The target is a CULT domain-containing protein from Terasakiella.

Target sequence: MPLDAQKDLSDKDELLLGKEKLFCASCGHWVTTNELKVSIKEAHDHTVFNPAGIVFNIGCFRDAPGCWATGTPSSDFSWFSGYHWRMALCEGCGKHMGWLFTGGEPFPAFYGLILKYLSETSNNDTKS

Starting nanobody binder, numbered sequentially along the chain: QVQLVESGGGLVQAGGSLRLSCAASGFTSNAEVMAWYRQAPGKEREWVAAIDVDDGDTRYADSVKGRFTISRDNAKNTVYLQMNSLKPEDTAVYYCNVRQYIGIDFRENYWGQGTQVTVSA

The predicted pose of the binder on its target:
């Protein structure tokens, strides 16, 4: 019976073993997990615009342990009624990853993370 | 208008120390986050350290933890980077960065012109 000792976990097996983890696409720092996805205003994914017309595609997460929330909470132009926002930065590289929203309902707090800045693999720095 | 003026760069031997300063002026409201970045030749600009102006909390890149300290003079809107135990790989242009938010991500970043730090073996 051949046992393939050289066989690495396939991409599918790797995804199943680490399917919960999402990383900073710039530096590979662990940011959050798929288990922490949450629906806010009936969706996980939102397309939003800031006052300068910049489009963000964000996903909502109950928590983002790899982010550092900074700045004074503000309701100015908040995309989620009842919530104040703070900037959320990657703890590994300082990249702006999205926002922490606080003070609303039904979740007192959640993160809106910019989806294109999240990666399912930690190997993004191999392109340097 | 916003101005960031870095100073304190120079040539130093490995193991030595330098203190960088960044004086920030021209803001209509306080900055939210003040930070240092650096860029070595042929590399992308990388984050070094940051301080939250509101509560004084700090974060550091792993490569500088325990050697570099960011601090702020509350009265002068000035941020400092104390760099100890310098290594040749710390050689880079160091940039001051200020993040100020008006509305949700309305304004992101202001940058200084940079100050050169060179660490000789």
């Amino acid at each position: 019976m051949p046992l393939d000792a050289q066989k690495d976990l396939s991409d599918k097996d790797e995804l199943l073993l680490g399917k919960e983890k999402l990383f900073c696409a710039s530096c590979g720092h662990w940011v959050t997990t798929n288990e922490l996805k949450v629906s806010i205003k009936e969706a996980h994914d939102h397309t939003v615009f800031n006052p300068a017309g910049i489009v963000f595609n964000i996903g909502c997460f109950r928590d983002a342990p790899g982010c550092w929330a900074t700045g004074t909470p503000s309701s100015d132009f908040s995309w989620f009624s009842g919530y104040h926002w703070r900037m959320a930065l990657c703890e590994g590289c300082g990249k702006h990853m999205g926002w922490l929203f606080t003070g609303g309902e039904p979740f007192p707090a959640f993160y809106g993370l910019i989806l294109k800045y999240l990666s399912e693999t930690s190997n993004n720095d191999t392109k340097s | 208008q916003v101005q960031l003026v870095e100073s304190g760069g120079g040539l130093v031997q490995a193991g030595g120390s330098l203190r960088l300063s960044c004086a920030a002026s021209g803001f209509t409201s306080n900055a939210e986050v003040m930070a240092w970045y650096r860029q070595a030749p042929g590399k992308e600009r990388e984050w070094v350290a940051a301080i939250d102006v509101d509560d004084g909390d700090t974060r550091y890149a792993d490569s500088v933890k325990g050697r570099f300290t960011i601090s702020r003079d509350n009265a002068k809107n000035t941020v400092y980077l104390q760099m100890n135990s310098l290594k040749p790989e710390d050689t880079a242009v160091y940039y001051c960065n200020v993040r100020q938010y008006i509305g949700i991500d309305f304004r992101e970043n202001y940058w200084g012109q940079g100050t050169q730090v060179t660490v000789s073996a």

All structures and mutation effects described here are computed predictions, not measurements.

If only mutants that improve binding are worth keeping, does Arg59Thr/Asp105Ser qualify? It doesn't; predicted binding falls sharply, and the parent sequence stays. Arg59 in the binder's CDR2 lies against target Trp68 and forms a salt bridge with target Glu91, while Asp105 in CDR3 rests on target Trp99. The mutant has no reliable pose. Threonine cannot make that salt bridge, but either mutation could be responsible.

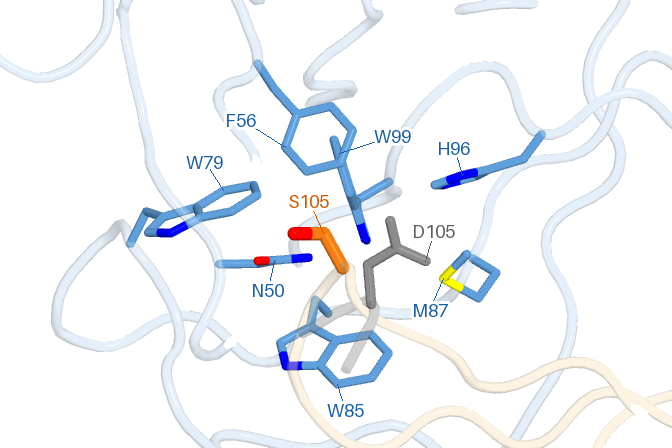
Asp105Ser overlaid on the parent's pose near target Asn50, Phe56 and Trp99, with the old side chain gray, the new one orange and target residues blue. Throughout, dashed lines are the polar contacts of just the one model drawn; only those that persist from model to model count as bonds in the text.

Is a colleague right to think that Asp52Tyr binds more poorly than the parent sequence? Yes, it is predicted to bind far more poorly and cannot be placed with confidence. Asp52 in CDR2 fits against target Trp68 and Thr70 and hydrogen-bonds to the backbone of target Gly71. A bulky ring probably cannot fit where this short, polar side chain does.

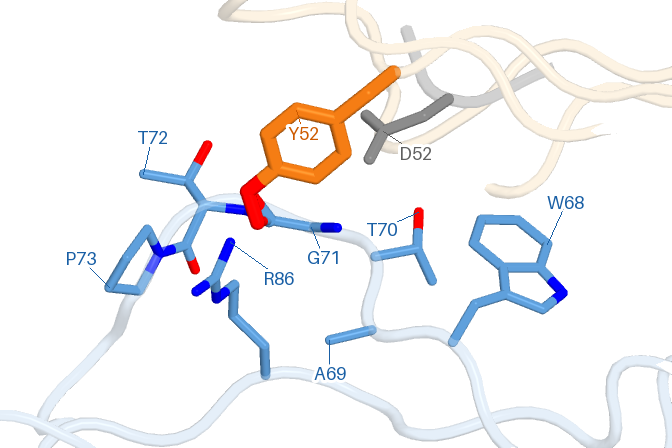
Asp52Tyr beside target Trp68, Thr70, Gly71 and Arg86.

Does Arg99Ile/Tyr101Trp, in CDR3, favour or disfavour binding? It disfavours binding in the model. Arg99 hydrogen-bonds to the backbone of target Gly94, whereas isoleucine only grazes target Leu89. Tryptophan at 101 leans on target Met87 as tyrosine does, so its extra bulk finds no new partner. The two effects cannot be separated here.

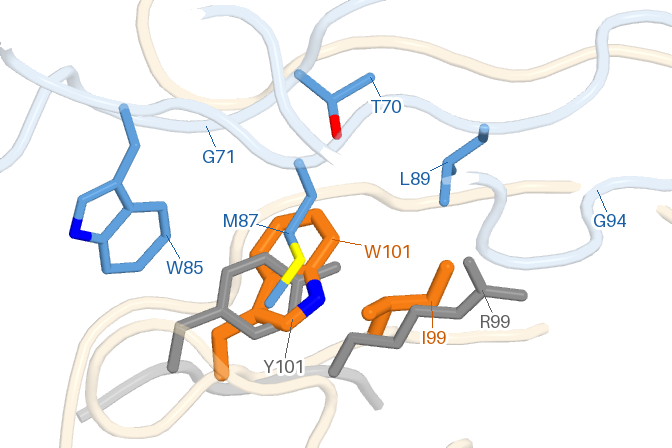
Arg99Ile/Tyr101Trp with target Met87, Leu89 and Gly94.

Does Ile51Trp disrupt association with the target? No, predicted association is essentially unaffected. Both side chains at this CDR2 position merely brush target Trp68. Nearby, binder Asp54 gains contact with target Gly71 and Thr72, and binder Asp55 pairs with target Arg86, but with no net benefit. The mutation is not kept.

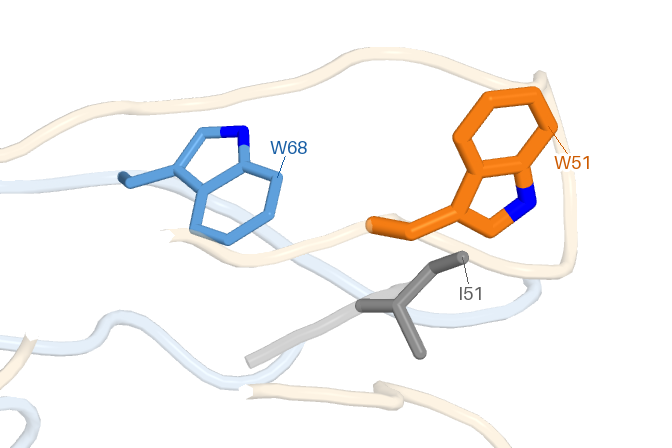
Ile51Trp near target Trp68.

Is the Gly103Ser mutant a stronger binder? Yes, it is predicted to be stronger, and it becomes the parent sequence. This CDR3 glycine only skims target Asp76, Phe77 and Trp85, while serine settles against Phe77. Binder Tyr101 also gains a hydrogen bond to target Thr70 and packing with Thr70 and Gly71. Replacing a flexible glycine may steady the whole loop.

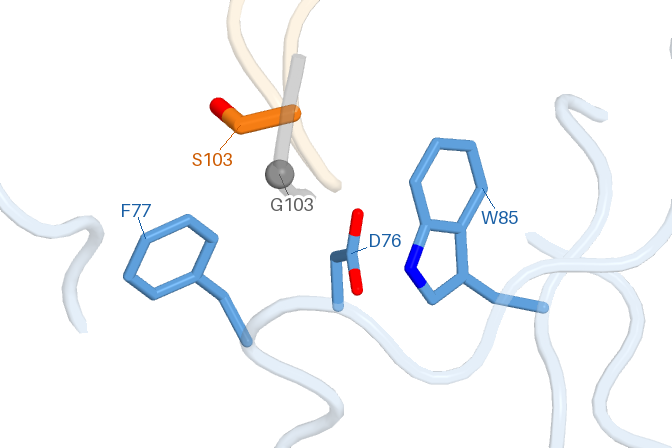
Gly103Ser with target Asp76, Phe77 and Trp85.

Would you expect Glu32Asp/Ile102Phe to loosen the binder's hold? The modelled hold tightens, and both mutations are carried forward. Shortening CDR1 residue 32 gives up a hydrogen bond to the backbone of target Thr72, leaving only a light touch on target Gly71 and Thr72. Neither residue at CDR3 position 102 makes lasting contact. The contacts do not explain this gain.

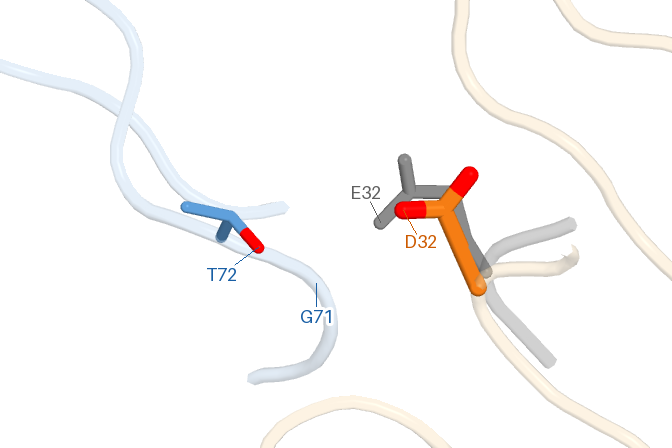
Glu32Asp beside target Gly71 and Thr72.

Does Tyr101Val earn a place by improving binding? It doesn't; predicted binding goes down. Valine packs against target Trp85 and Met87 but loses tyrosine's contacts with target Thr70 and Gly71, including the hydrogen bond. Binder Arg107 gains contact with Met87, yet binder Asp52 loses a salt bridge to target Arg86, and binder Arg99 its backbone bond. Tyrosine's reach and hydroxyl both appear useful.

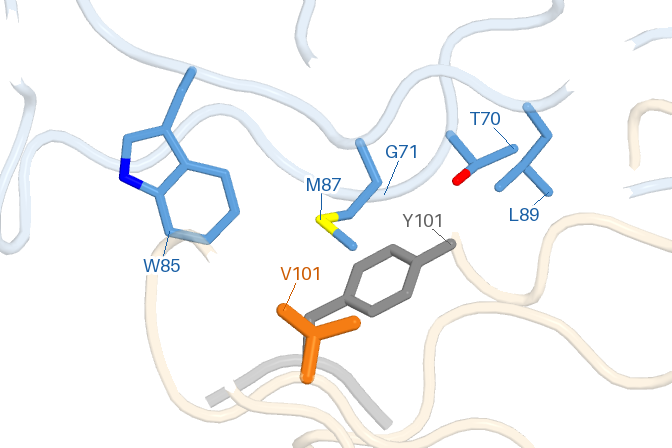
Tyr101Val among target Thr70, Gly71, Trp85 and Met87.

Is it true that Asp57Ser/Ile104Pro/Asn109Gln binds more poorly than the parent sequence? No, it is predicted to bind more strongly and takes over as the parent. Serine at CDR2 position 57 preserves the hydrogen bond to target Trp68. In CDR3, Pro104 nestles among target Phe77, Trp79, Trp85 and Trp99 as isoleucine did, keeping a backbone hydrogen bond to Trp99 but losing target Phe101. Residue 109 stays clear of the target, and binder Tyr101 gains contact with Trp85. Proline may suit this aromatic pocket and stiffen the loop, though no mutation can be credited alone.

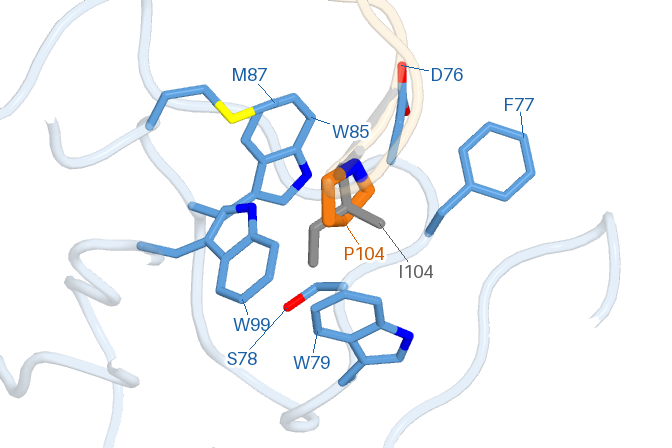
Ile104Pro among target Phe77, Trp79, Trp85 and Trp99.

How does Tyr101Leu/Arg107Ser bear on binding? It strongly disfavours predicted binding, leaving no dependable pose. Leucine lacks the hydroxyl that ties Tyr101 to target Thr70, and serine is probably too short to replace Arg107 of CDR3, which packs against and hydrogen-bonds to target His96. Either loss, or both, may matter.

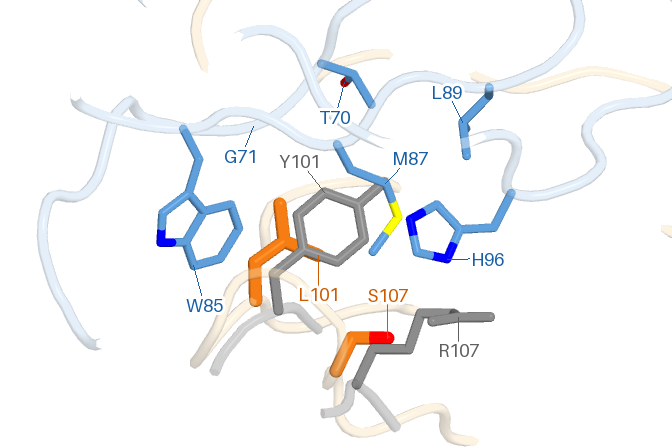
Tyr101Leu/Arg107Ser with target Thr70, Trp85, Met87 and His96.

Does Ser103Thr disrupt the association? No, the computed association is about the same, and serine stays. Both residues rest against target Phe77, so the extra methyl group seems to be accommodated without adding anything.

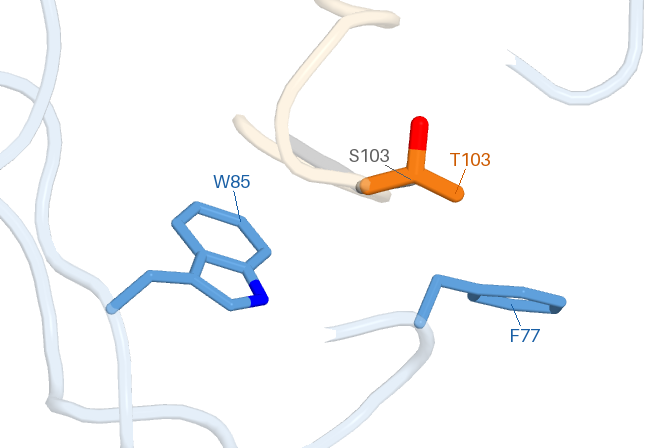
Ser103Thr beside target Phe77 and Trp85.

Is Asp32Leu a stronger binder? No, it is predicted to be much weaker. In the current parent, Asp32 sits against target Gly71, while leucine makes no persistent contact. Binder Val33 and Asp52 pick up contacts with target Trp68 and Thr70, respectively, but Asp52 loses target Arg86, Asp54 loses target Thr72, and Tyr101 loses its hydrogen bond to Thr70. A hydrophobic residue here seems to unsettle the surrounding polar network.

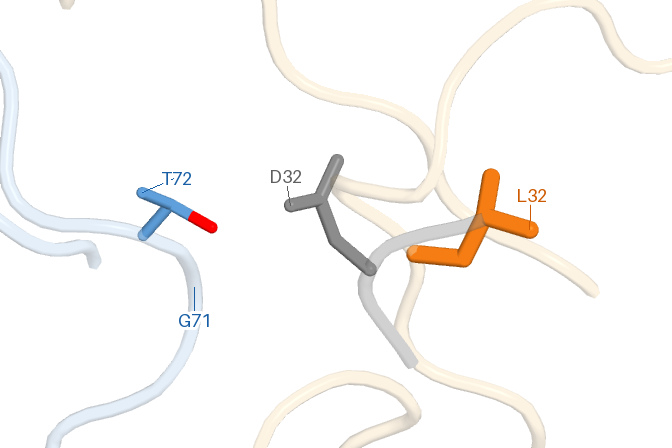
Asp32Leu near target Gly71 and Thr72.

Should Asp52Ser/Arg99Leu/Tyr101Val loosen the binder's hold? The model has it loosening greatly, with no trustworthy pose. The mutations remove the charge that pairs Asp52 with target Arg86 and the groups that bond Arg99 to target Gly94 and Tyr101 to target Thr70. Tyr101Val was already unfavourable alone, and the others may add to its cost.

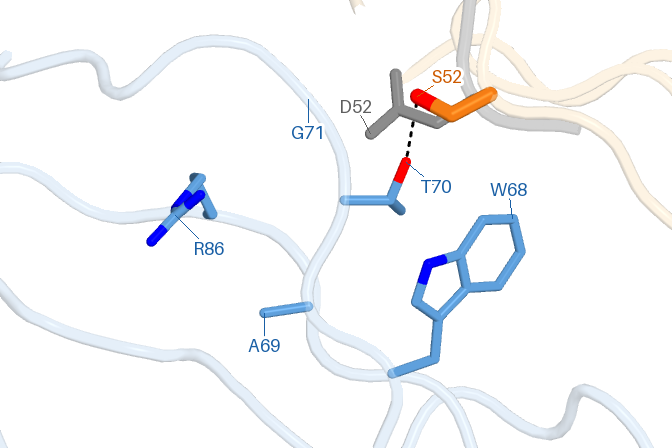
Asp52Ser with target Trp68, Thr70, Gly71 and Arg86.

Does Arg99Leu alone qualify as an improvement? It doesn't; predicted binding is flat, so arginine stays. Leucine forfeits the hydrogen bond to target Gly94, and binder Trp47 also loses touch with that glycine, while binder Arg107 gains target Met87. The bond therefore looks dispensable, which suggests that the earlier losses involving position 99 owe more to the accompanying mutations.

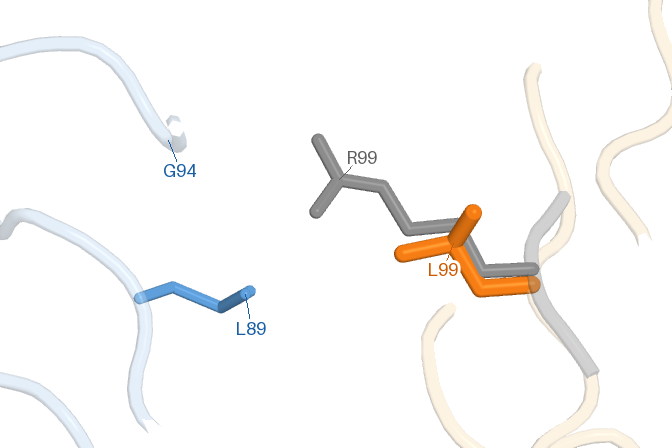
Arg99Leu near target Leu89 and Gly94.

Would a colleague be right that Asp105Ser binds more poorly? No, predicted binding is comparable, and the parent sequence is retained. Serine reproduces the aspartate's present contacts, hydrogen-bonding to target Asn50 and packing against Asn50 and Phe56, although binder Trp47 slips off target Gly94. The charge seems unnecessary. This casts suspicion on Arg59Thr in the first mutant, though the parent has since changed.

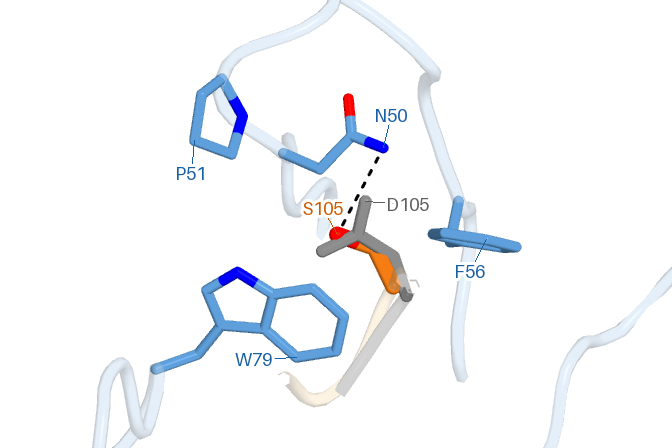
Asp105Ser with target Asn50, Pro51, Phe56 and Trp79.

Does Asp54Glu/Asp55Glu/Phe102Ile help or hinder binding? It hinders modelled binding. In CDR2, Asp54 packs against and hydrogen-bonds to target Thr72, which glutamate hardly reaches, while Glu55 keeps the salt bridge to target Arg86. Either residue at 102 only brushes target Phe77 and Trp85. Binder Asp52 also loses packing on target Thr70, and binder Arg99 its backbone bond. Side-chain length at 54 may matter, but so may undoing the earlier Ile102Phe.

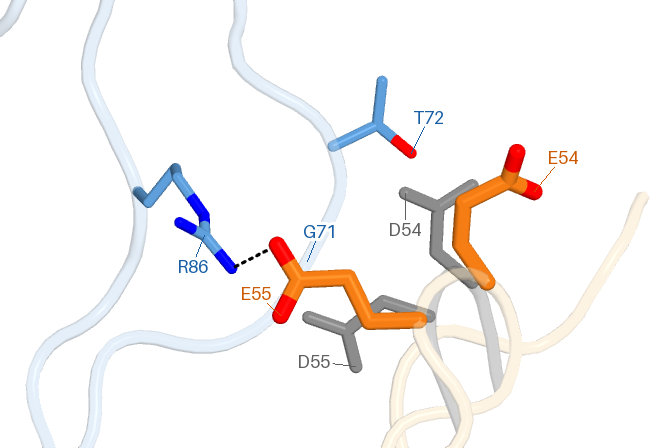
Asp54Glu/Asp55Glu with target Gly71, Thr72 and Arg86.

Does Arg99Thr/Ser103Ile disrupt the association? Yes, predicted association is severely disrupted. Thr99 loses the bond to target Gly94, while Ile103 touches target Pro51 as well as Phe77. Binder Asp32 gains a hydrogen bond to the backbone of target Thr72, but framework Trp47 lifts off target Glu91 and Gly92, and Asp105 loses packing on target Asn50. Since position 99 tolerates leucine, bulk at 103 may be displacing the binder, though Arg99Thr is untested alone.

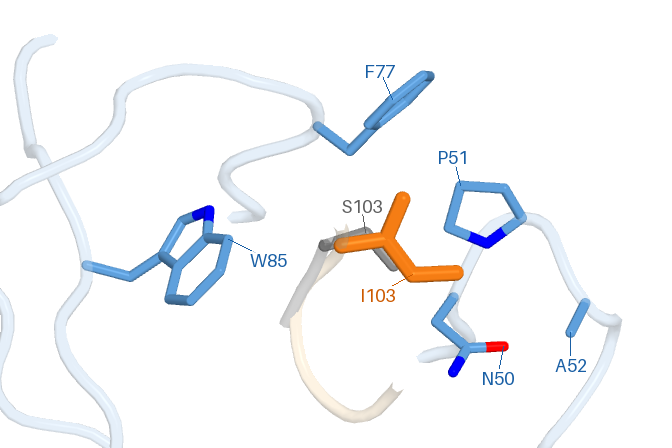
Ser103Ile among target Asn50, Pro51, Phe77 and Trp85.

Is Asp52Arg/Pro104Lys a stronger binder? No, it is predicted to be far weaker, with no credible pose. Arginine would put a positive charge where Asp52 pairs with target Arg86, and lysine would put another in the aromatic pocket that holds Pro104. Either could plausibly account for the loss.

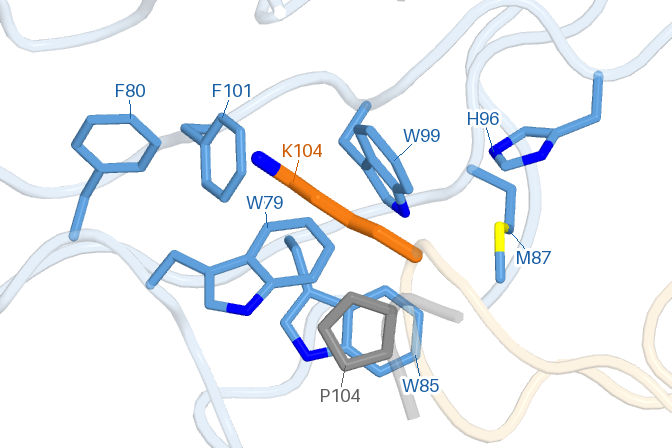
Pro104Lys overlaid on the parent's pose among target Trp79, Trp85, Trp99 and Phe101.

The best design overall carries Glu32Asp/Asp57Ser/Ile102Phe/Gly103Ser/Ile104Pro/Asn109Gln. It is predicted to bind far better than the starting nanobody, with a confidently modelled interface.

Final sequence: QVQLVESGGGLVQAGGSLRLSCAASGFTSNADVMAWYRQAPGKEREWVAAIDVDDGSTRYADSVKGRFTISRDNAKNTVYLQMNSLKPEDTAVYYCNVRQYFSPDFREQYWGQGTQVTVSA

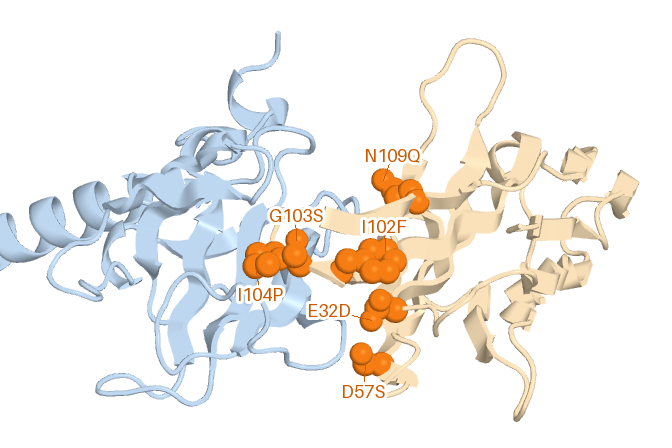
The final complex, with the target pale blue, the binder pale orange and side chains that differ from the start as orange spheres.

The predictions favour a binder that fills the target's aromatic pocket of Phe77, Trp79, Trp85 and Trp99 with a compact nonpolar residue at 104, such as proline, next to serine or threonine at 103. They favour tyrosine at 101, spanning target Thr70, Gly71, Trp85 and Met87. Around the target's Trp68 to Thr72 stretch and Arg86, they favour short acidic side chains at binder positions 32, 52, 54 and 55. The best design also keeps Arg59 paired with target Glu91, Arg107 on target His96 and Trp47 against the target's Glu91 to Gly94 loop, though none is tested alone. Binder positions 51, 99 and 105 tolerate the single substitutions tried.

The predictions most clearly disfavour an aromatic ring at 52, leucine at 32 and valine at 101. On the weaker evidence of combined mutations, they also advise against positive charge at 52 or 104, bulk at 103, a longer acid at 54, and shortening Arg59 or Arg107.